The target is profilin, with this sequence: MAELSITKKSQFQVRGLPAAVKMNQLSNLLQDALISTGHVHQCAIIRRNDANVRASSLGFNLYPDQVSLLLDAFKNPPQTRQDGIYFDEAQYKCVRADKNSIYAKCAKKGLVLVKTVTLMIIATYNENMFPSVCVEAVEKLADYFKEKGM

The starting minibinder had this sequence: NNKDEERKKKIFKLYLEHLPLLKEILEKAEKTLSEKTYEALSKDLLEGFLGILERMMNDGASVEKARRVFEVFIDESQEMYESVLKALKEAQ

Modelled complex:
Amino acid sequence: MAELSITKKSQFQVRGLPAAVKMNQLSNLLQDALISTGHVHQCAIIRRNDANVRASSLGFNLYPDQVSLLLDAFKNPPQTRQDGIYFDEAQYKCVRADKNSIYAKCAKKGLVLVKTVTLMIIATYNENMFPSVCVEAVEKLADYFKEKGM
Amino acid sequence: NNKDEERKKKIFKLYLEHLPLLKEILEKAEKTLSEKTYEALSKDLLEGFLGILERMMNDGASVEKARRVFEVFIDESQEMYESVLKALKEAQ
């Protein structure tokens, strides 16, 4: 396992910021809860109040405008169900949208968004992955964060 | 406790309500696919569906979460059948 906390020894302390400790935990959770299932291609955890990427899987690079667009999808679920979501240079068809969960598809690729108290989990799946397993894993991780008040 | 048993009963009811939808897919597959391909697909889908039930009951999943996962699984099962059927027709 690559050391997701490897910078801990070589970095100066970030003053009064428990997020650094939680980032190591969040990266481990993404690997253990989502990536290890084999049915999540890319994933990330976003802090909703500032759109900050708290953790992401290797190579999943999200820009602020992309994150804001995904967060905005929750503001009006009926509109999102009608319009879908622009993601990965394509318009994804919305399959489900409610207060805390949005599932969308583009051909055989999919996007799963789930809000918690303070976070949003982003996950994708590709044609070699089962959407049901992806959704199950993301919702289970979201429940874990909810139990922690996050 | 009583709330956990009520949750499990509701989830099992959802499983039973969706099982006919899965069986409709399998009936179509039996009529249109080779015996070997049908047997493999049937085994995978029935075991997958039962596996979802078992995990939802054992993991403390909410009834609404279970409904979401069952619905997604039925949709993906239909798509898998259609993909297999398309491949069969292209080989003919």
């Amino acid at each position: 396992m690559a050391e997701l906390s490897i910078t801990k020894k070589s970095q100066f302390q970030v003053r009064g910021l428990p997020a650094a400790v939680k980032m190591n935990q969040l990266s481990n959770l993404l690997q253990d809860a989502l990536i290890s299932t084999g049915h999540v291609h890319q994933c990330a955890i976003i802090r909703r109040n500032d759109a900050n990427v708290r953790a992401s899987s290797l190579g999943f690079n999200l820009y602020p405008d992309q994150v804001s667009l995904l967060l905005d999808a929750f503001k009006n679920p009926p509109q999102t169900r009608q319009d879908g979501i622009y993601f990965d240079e394509a318009q994804y068809k919305c399959v489900r949208a409610d207060k805390n969960s949005i599932y969308a598809k583009c051909a055989k690729k999919g996007l799963v968004l789930v809000k918690t108290v303070t976070l949003m989990i982003i996950a994708t799946y590709n044609e070699n992955m089962f959407p049901s397993v992806c959704v199950e894993a993301v919702e289970k991780l979201a429940d874990y964060f909810k139990e922690k008040g996050m | 406790n009583n709330k956990d048993e009520e949750r499990k009963k509701k989830i099992f009811k959802l499983y039973l309500e969706h099982l006919p939808l899965l069986k409709e897919i399998l009936e179509k597959a039996e009529k249109t696919l080779s015996e070997k391909t049908y047997e493999a697909l049937s085994k995978d889908l029935l075991e997958g569906f039962l596996g979802i039930l078992e995990r939802m009951m054992n993991d403390g999943a909410s009834v609404e979460k279970a409904r979401r996962v069952f619905e997604v699984f039925i949709d993906e099962s239909q798509e898998m059948y259609e993909s297999v059927l398309k491949a069969l027709k292209e080989a003919q």

All structures and binding outcomes here are computational predictions, and none has been measured.

## Step 1: Position 52

Isoleucine 52, in the binder's second helix, was mutated to lysine. It had only grazed the target's Ser132. The variant was predicted to bind profilin more tightly than its parent, the starting design.

Lys52 hydrogen-bonded to Ser132, packed against it and formed a salt bridge with the target's Glu136. A long, positive side chain probably suited this polar, acidic patch better than a hydrocarbon did. The variant became the parent.

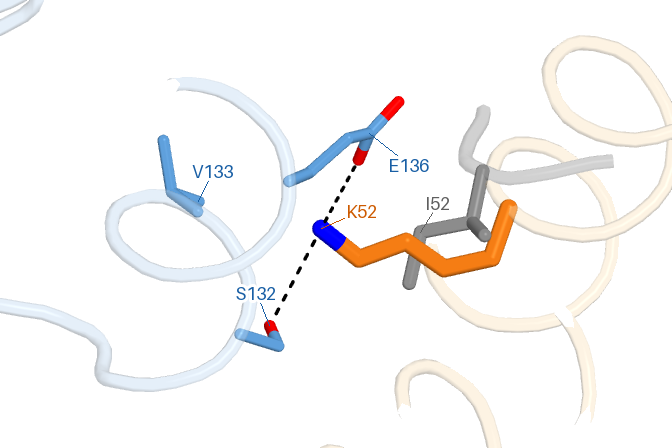
Isoleucine 52 to lysine, with the old side chain gray, the new one orange and profilin's Ser132, Val133 and Glu136 blue. Here and below, any dashes link polar atoms that lie close in one sampled model; the discussion ignores those that don't recur across predictions.

## Step 2: Position 83

Serine 83, in the binder's third helix, became aspartate. In the parent it had made only faint contact with profilin's Lys108. In this model, the mutation appeared to improve binding.

The binder shifted on the target, and Asp83 formed a salt bridge with Lys108. Giving that lysine an opposite charge likely explained the gain, and the mutation was kept.

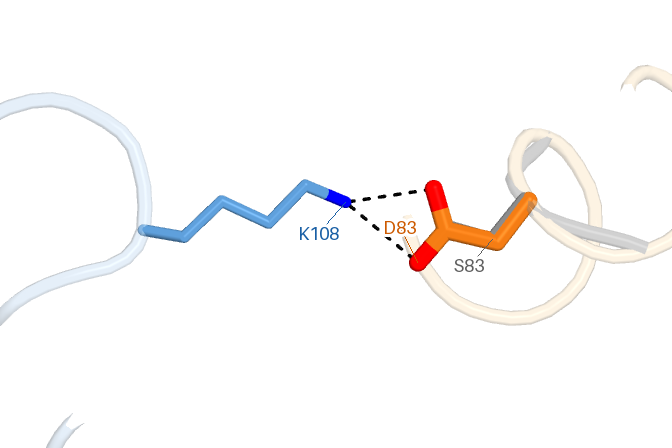
Serine 83 to aspartate beside profilin's Lys108, with the old binder laid onto the new pose.

## Step 3: Position 87

Alanine 87 to tyrosine changed a third-helix residue that had no lasting contact with the target. The variant lost predicted affinity.

Tyr87 found no steady partner either. The binder's placement changed, but the contacts did not explain the loss. Alanine stayed.

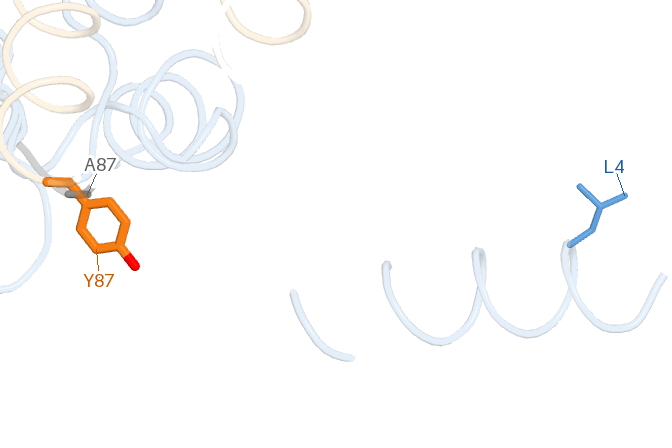
Alanine 87 to tyrosine, shown with profilin's Leu4.

## Step 4: Position 37

Threonine 37, which brushed the target's Glu3 from the second helix, was mutated to isoleucine. Set against the parent, the computed affinity came out about even.

The binder moved, and Ile37 made no stable contact with profilin, suggesting that the old one had contributed little. The parent was retained.

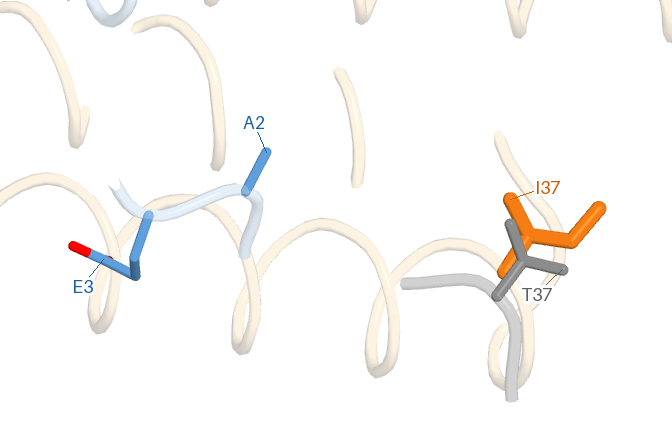
Threonine 37 to isoleucine, shown with profilin's Ala2 and Glu3.

## Step 5: Position 55

Arginine 55, in the second helix, became glutamine. The arginine had lain against profilin's Glu136 and formed a salt bridge with it. By the model's reckoning, the variant was a far weaker binder than the parent.

No reliable bound structure emerged, so there were no new contacts to read. Glutamine is shorter and uncharged, making the lost salt bridge a likely cause. Arginine stayed.

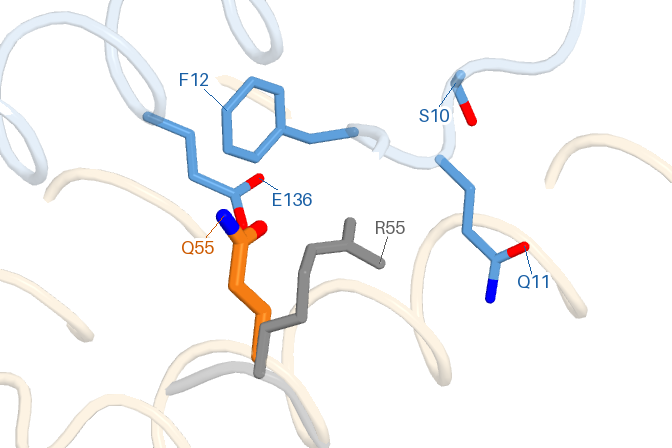
Arginine 55 to glutamine, laid onto the parent's pose, with profilin's Ser10, Gln11, Phe12 and Glu136.

## Step 6: Positions 71 and 87

Two third-helix mutations came together, glutamate 71 to tryptophan and alanine 87 to valine. Glu71 had packed against the target's Arg96 in a salt bridge, while Ala87 had no steady partner. The variant was expected to bind less tightly than the parent.

In a shifted pose, Trp71 rested on profilin's Val95 and Arg96, and Val87 held no contact. The binder's Asp75 gained a salt bridge to the target's Lys105. Losing the charge pair with Arg96 may have hurt, but this step could not separate the two mutations. Neither was kept.

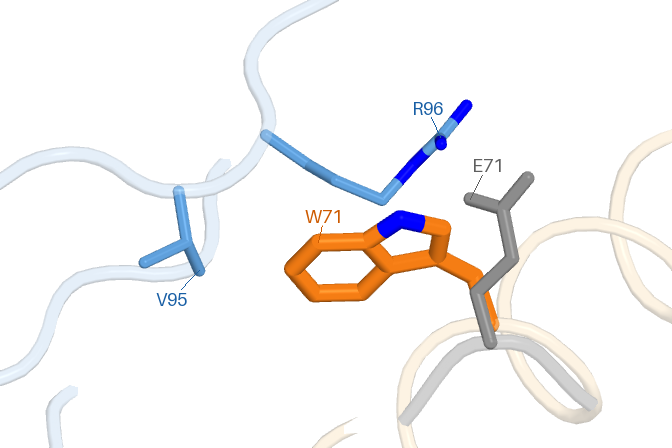
Glutamate 71 to tryptophan beside profilin's Val95 and Arg96.

## Step 7: Position 71

Glutamate 71 to phenylalanine replaced the same partner of profilin's Arg96, this time alone. In the model, the mutation appeared to leave the design worse at binding.

Phe71 packed against Val95 and Arg96 as tryptophan had, and the binder's Asp75 again paired with the target's Lys105. Together, the two steps suggested that aromatic packing could not repay the lost salt bridge to Arg96. Glutamate stayed.

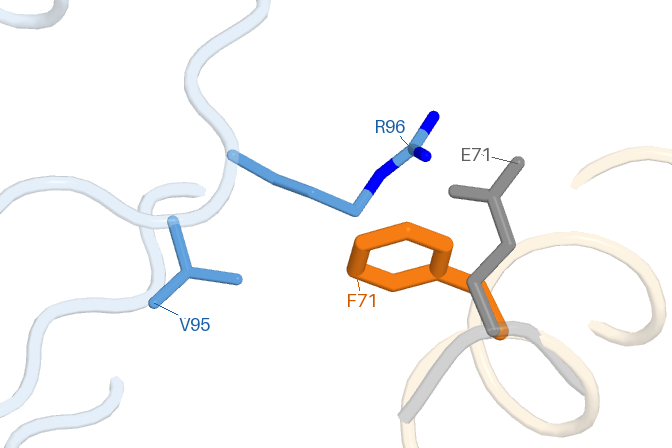
Glutamate 71 to phenylalanine beside profilin's Val95 and Arg96.

## Step 8: Position 36

Lysine 36 to glutamate reversed a second-helix charge that had no persistent contact with profilin. The variant roughly kept its predicted affinity.

Although the binder repositioned, Glu36 also stayed out of the interface, which is probably why its charge mattered little. The parent was unchanged.

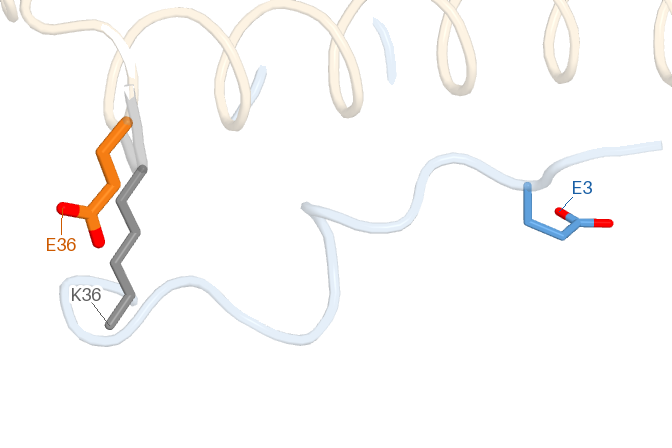
Lysine 36 to glutamate, shown with profilin's Glu3.

## Step 9: Position 48

Glycine 48, also in the second helix and without a steady target contact, became arginine. The variant's computed affinity came out ahead of the parent's.

Arg48 packed against profilin's Phe130, a loop residue, although the binder's Lys52 lost its packing with the target's Ser132. Arginine's long chain and flat, charged tip suit aromatic rings, so the added contact plausibly supplied the gain. This variant became the parent.

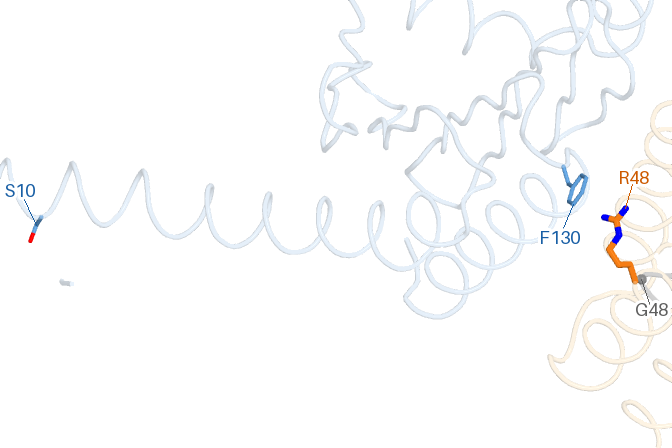
Glycine 48 to arginine, shown with profilin's Ser10 and Phe130.

## Step 10: Positions 65 and 72

Lysine 65 to serine and valine 72 to alanine shortened two third-helix side chains. Lys65 had touched profilin's Glu139 and formed a salt bridge with its Asp143. Val72 had sat against the target's Tyr103, Pro131, Ser132 and Val135. The model rated the variant a stronger binder than the parent.

Ser65 hydrogen-bonded to Asp143, as did the backbone of the binder's Ser62. Ala72 still touched Ser132 and Val135, while the binder's Lys52 regained its packing with Ser132 and hydrogen-bonded to that residue's backbone. Smaller side chains may have allowed a snugger fit that outweighed several lost contacts, though neither mutation could be credited alone. Both were carried forward.

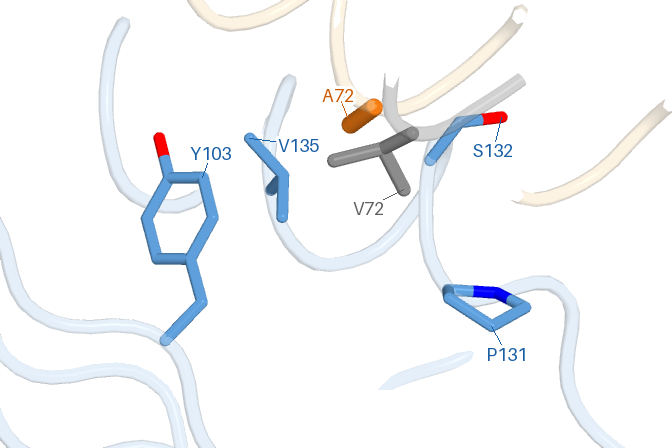
Valine 72 to alanine among profilin's Tyr103, Pro131, Ser132 and Val135.

## Step 11: Position 73

Phenylalanine 73, which rested on the target's Ser132 from the third helix, was mutated to tryptophan. The variant was predicted to bind far less tightly than the parent.

Trp73 scarcely reached Ser132. The binder's Lys52 and Ala72 also stopped packing against that serine, and Lys52 lost its hydrogen bond to the serine's backbone. The larger ring probably disturbed the close fit there. Phenylalanine stayed.

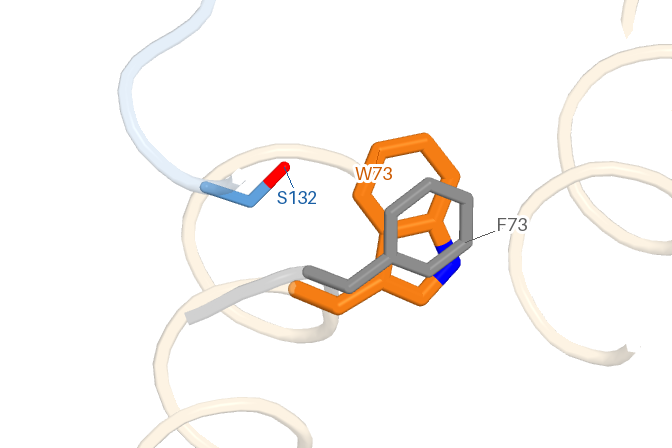
Phenylalanine 73 to tryptophan beside profilin's Ser132.

## Step 12: Position 68

Arginine 68, in the third helix, became proline. It had formed salt bridges with profilin's Asp98 and Glu139, hydrogen-bonded to its Ser101 and packed against its Tyr103, while lying near the like charge of its Lys146. In this model, the mutation appeared to make binding much worse.

The variant could not be placed on profilin with confidence. Proline removed arginine's interactions, but it also lacks the backbone hydrogen that a helix needs, so distortion of the helix was a likely cause. The mutation was dropped.

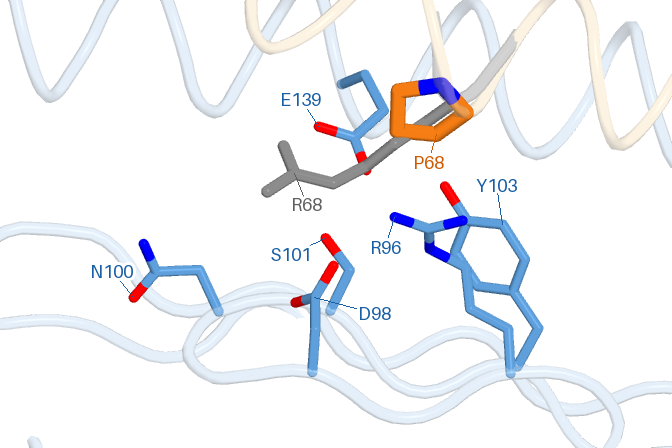
Arginine 68 to proline, laid onto the parent's pose, with profilin's Asp98, Ser101, Tyr103 and Glu139.

## Step 13: Position 55

Arginine 55 to phenylalanine put an aromatic ring in place of the salt bridge to profilin's Glu136. The variant suffered a large loss of predicted affinity.

As with glutamine, the model found no dependable bound arrangement, again suggesting that the positive charge mattered. The parent stood.

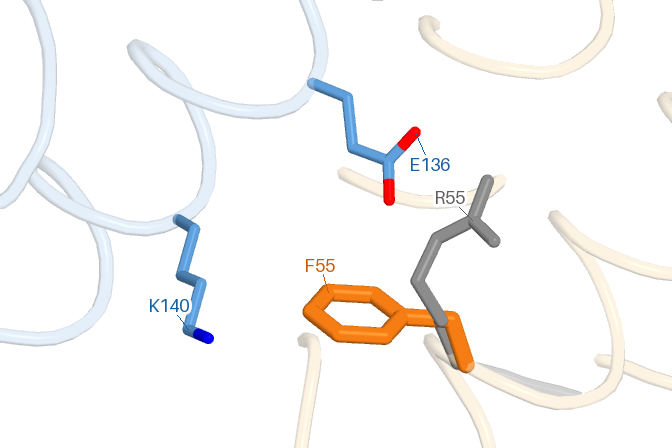
Arginine 55 to phenylalanine, laid onto the parent's pose, with profilin's Glu136 and Lys140.

## Step 14: Position 62

Serine 62, in a binder loop, was mutated to leucine. Both its side chain and its backbone had hydrogen-bonded to the target's Asp143. The modelled affinity came out about level with the parent's.

Leu62 preserved the backbone bond and packed against Asp143. The side-chain bond was apparently dispensable, or the packing made up for it. Serine was retained.

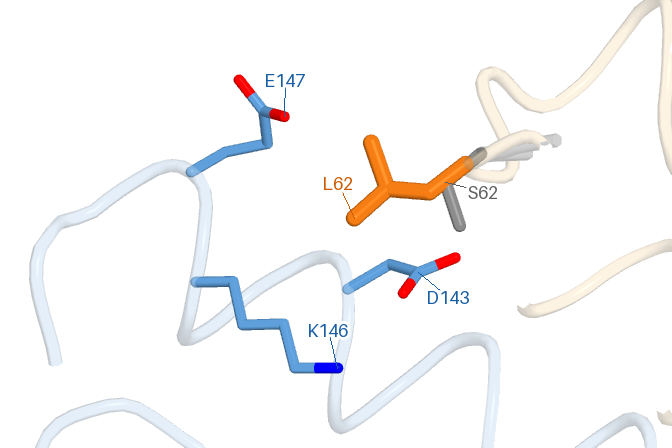
Serine 62 to leucine, shown with profilin's Asp143, Lys146 and Glu147.

## Step 15: Position 68

Arginine 68 to valine replaced the partner of profilin's Asp98, Ser101, Tyr103 and Glu139 with a short, nonpolar residue. By the model's reckoning, the variant was about as good a binder as the parent.

Val68 packed against the target's Arg96, Ser101 and Glu139, and the binder's Ser65 and Val69 also settled against Glu139. This packing, perhaps with relief of repulsion from profilin's Lys146, may have offset the lost salt bridges. Proline's effect therefore probably came from the backbone. The parent kept arginine.

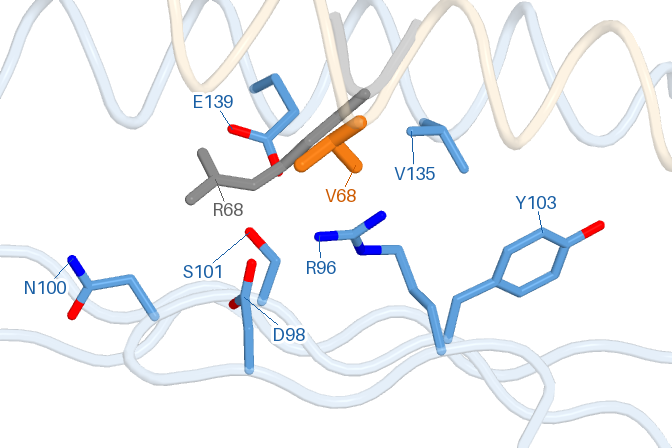
Arginine 68 to valine among profilin's Arg96, Asp98, Ser101, Tyr103 and Glu139.

## Step 16: Position 55

Arginine 55, still paired with the target's Glu136, was mutated to tryptophan. The variant was expected to bind much less tightly than the parent.

Trp55 lay against profilin's Glu136 and Lys140 in an altered pose. The binder's Met56 lost contact with Glu136, and its Lys52 lost the bond to the backbone of the target's Ser132. Bulk seemingly could not replace charge, and the mutation was discarded.

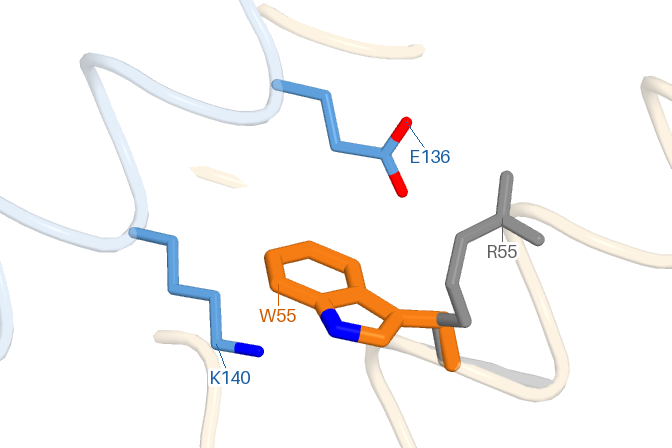
Arginine 55 to tryptophan beside profilin's Glu136 and Lys140, with the old binder laid onto the new pose.

## What the predictions favor

The best design arose in step 10 and was predicted to bind far better than the start, with a confidently modelled interface. Its new residues were Arg48, Lys52, Ser65, Ala72 and Asp83.

Its sequence was: NNKDEERKKKIFKLYLEHLPLLKEILEKAEKTLSEKTYEALSKDLLERFLGKLERMMNDGASVESARRVFEAFIDESQEMYEDVLKALKEAQ

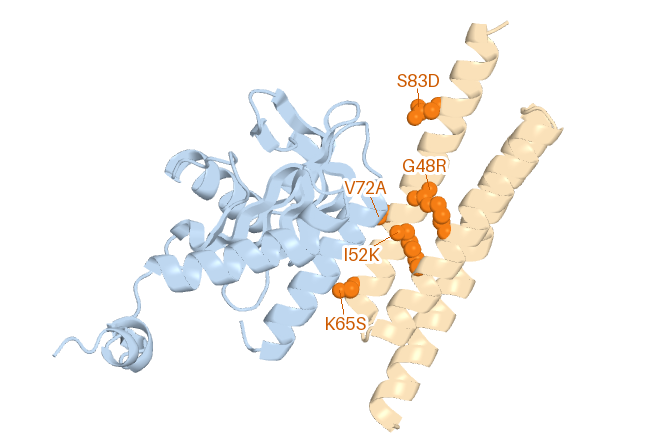
The final complex, with profilin pale blue, the binder pale orange and side chains that differ from the start as orange spheres.

The predictions favor a binder whose second and third helices fit closely around profilin's Ser132 and Glu136. Long, positive side chains at binder positions 52 and 55 pair with Glu136, and arginine at 48 reaches the target's Phe130. Acidic residues at 71 and 83 answer profilin's Arg96 and Lys108. Phenylalanine suits position 73, and serine at 65 with alanine at 72 is favored as a pair. Position 68 accepts arginine or valine, and 62 accepts serine or leucine.

The predictions argue against neutral replacements at binder position 55, proline at 68, aromatic rings at 71, tryptophan at 73 and, for unclear reasons, tyrosine at 87.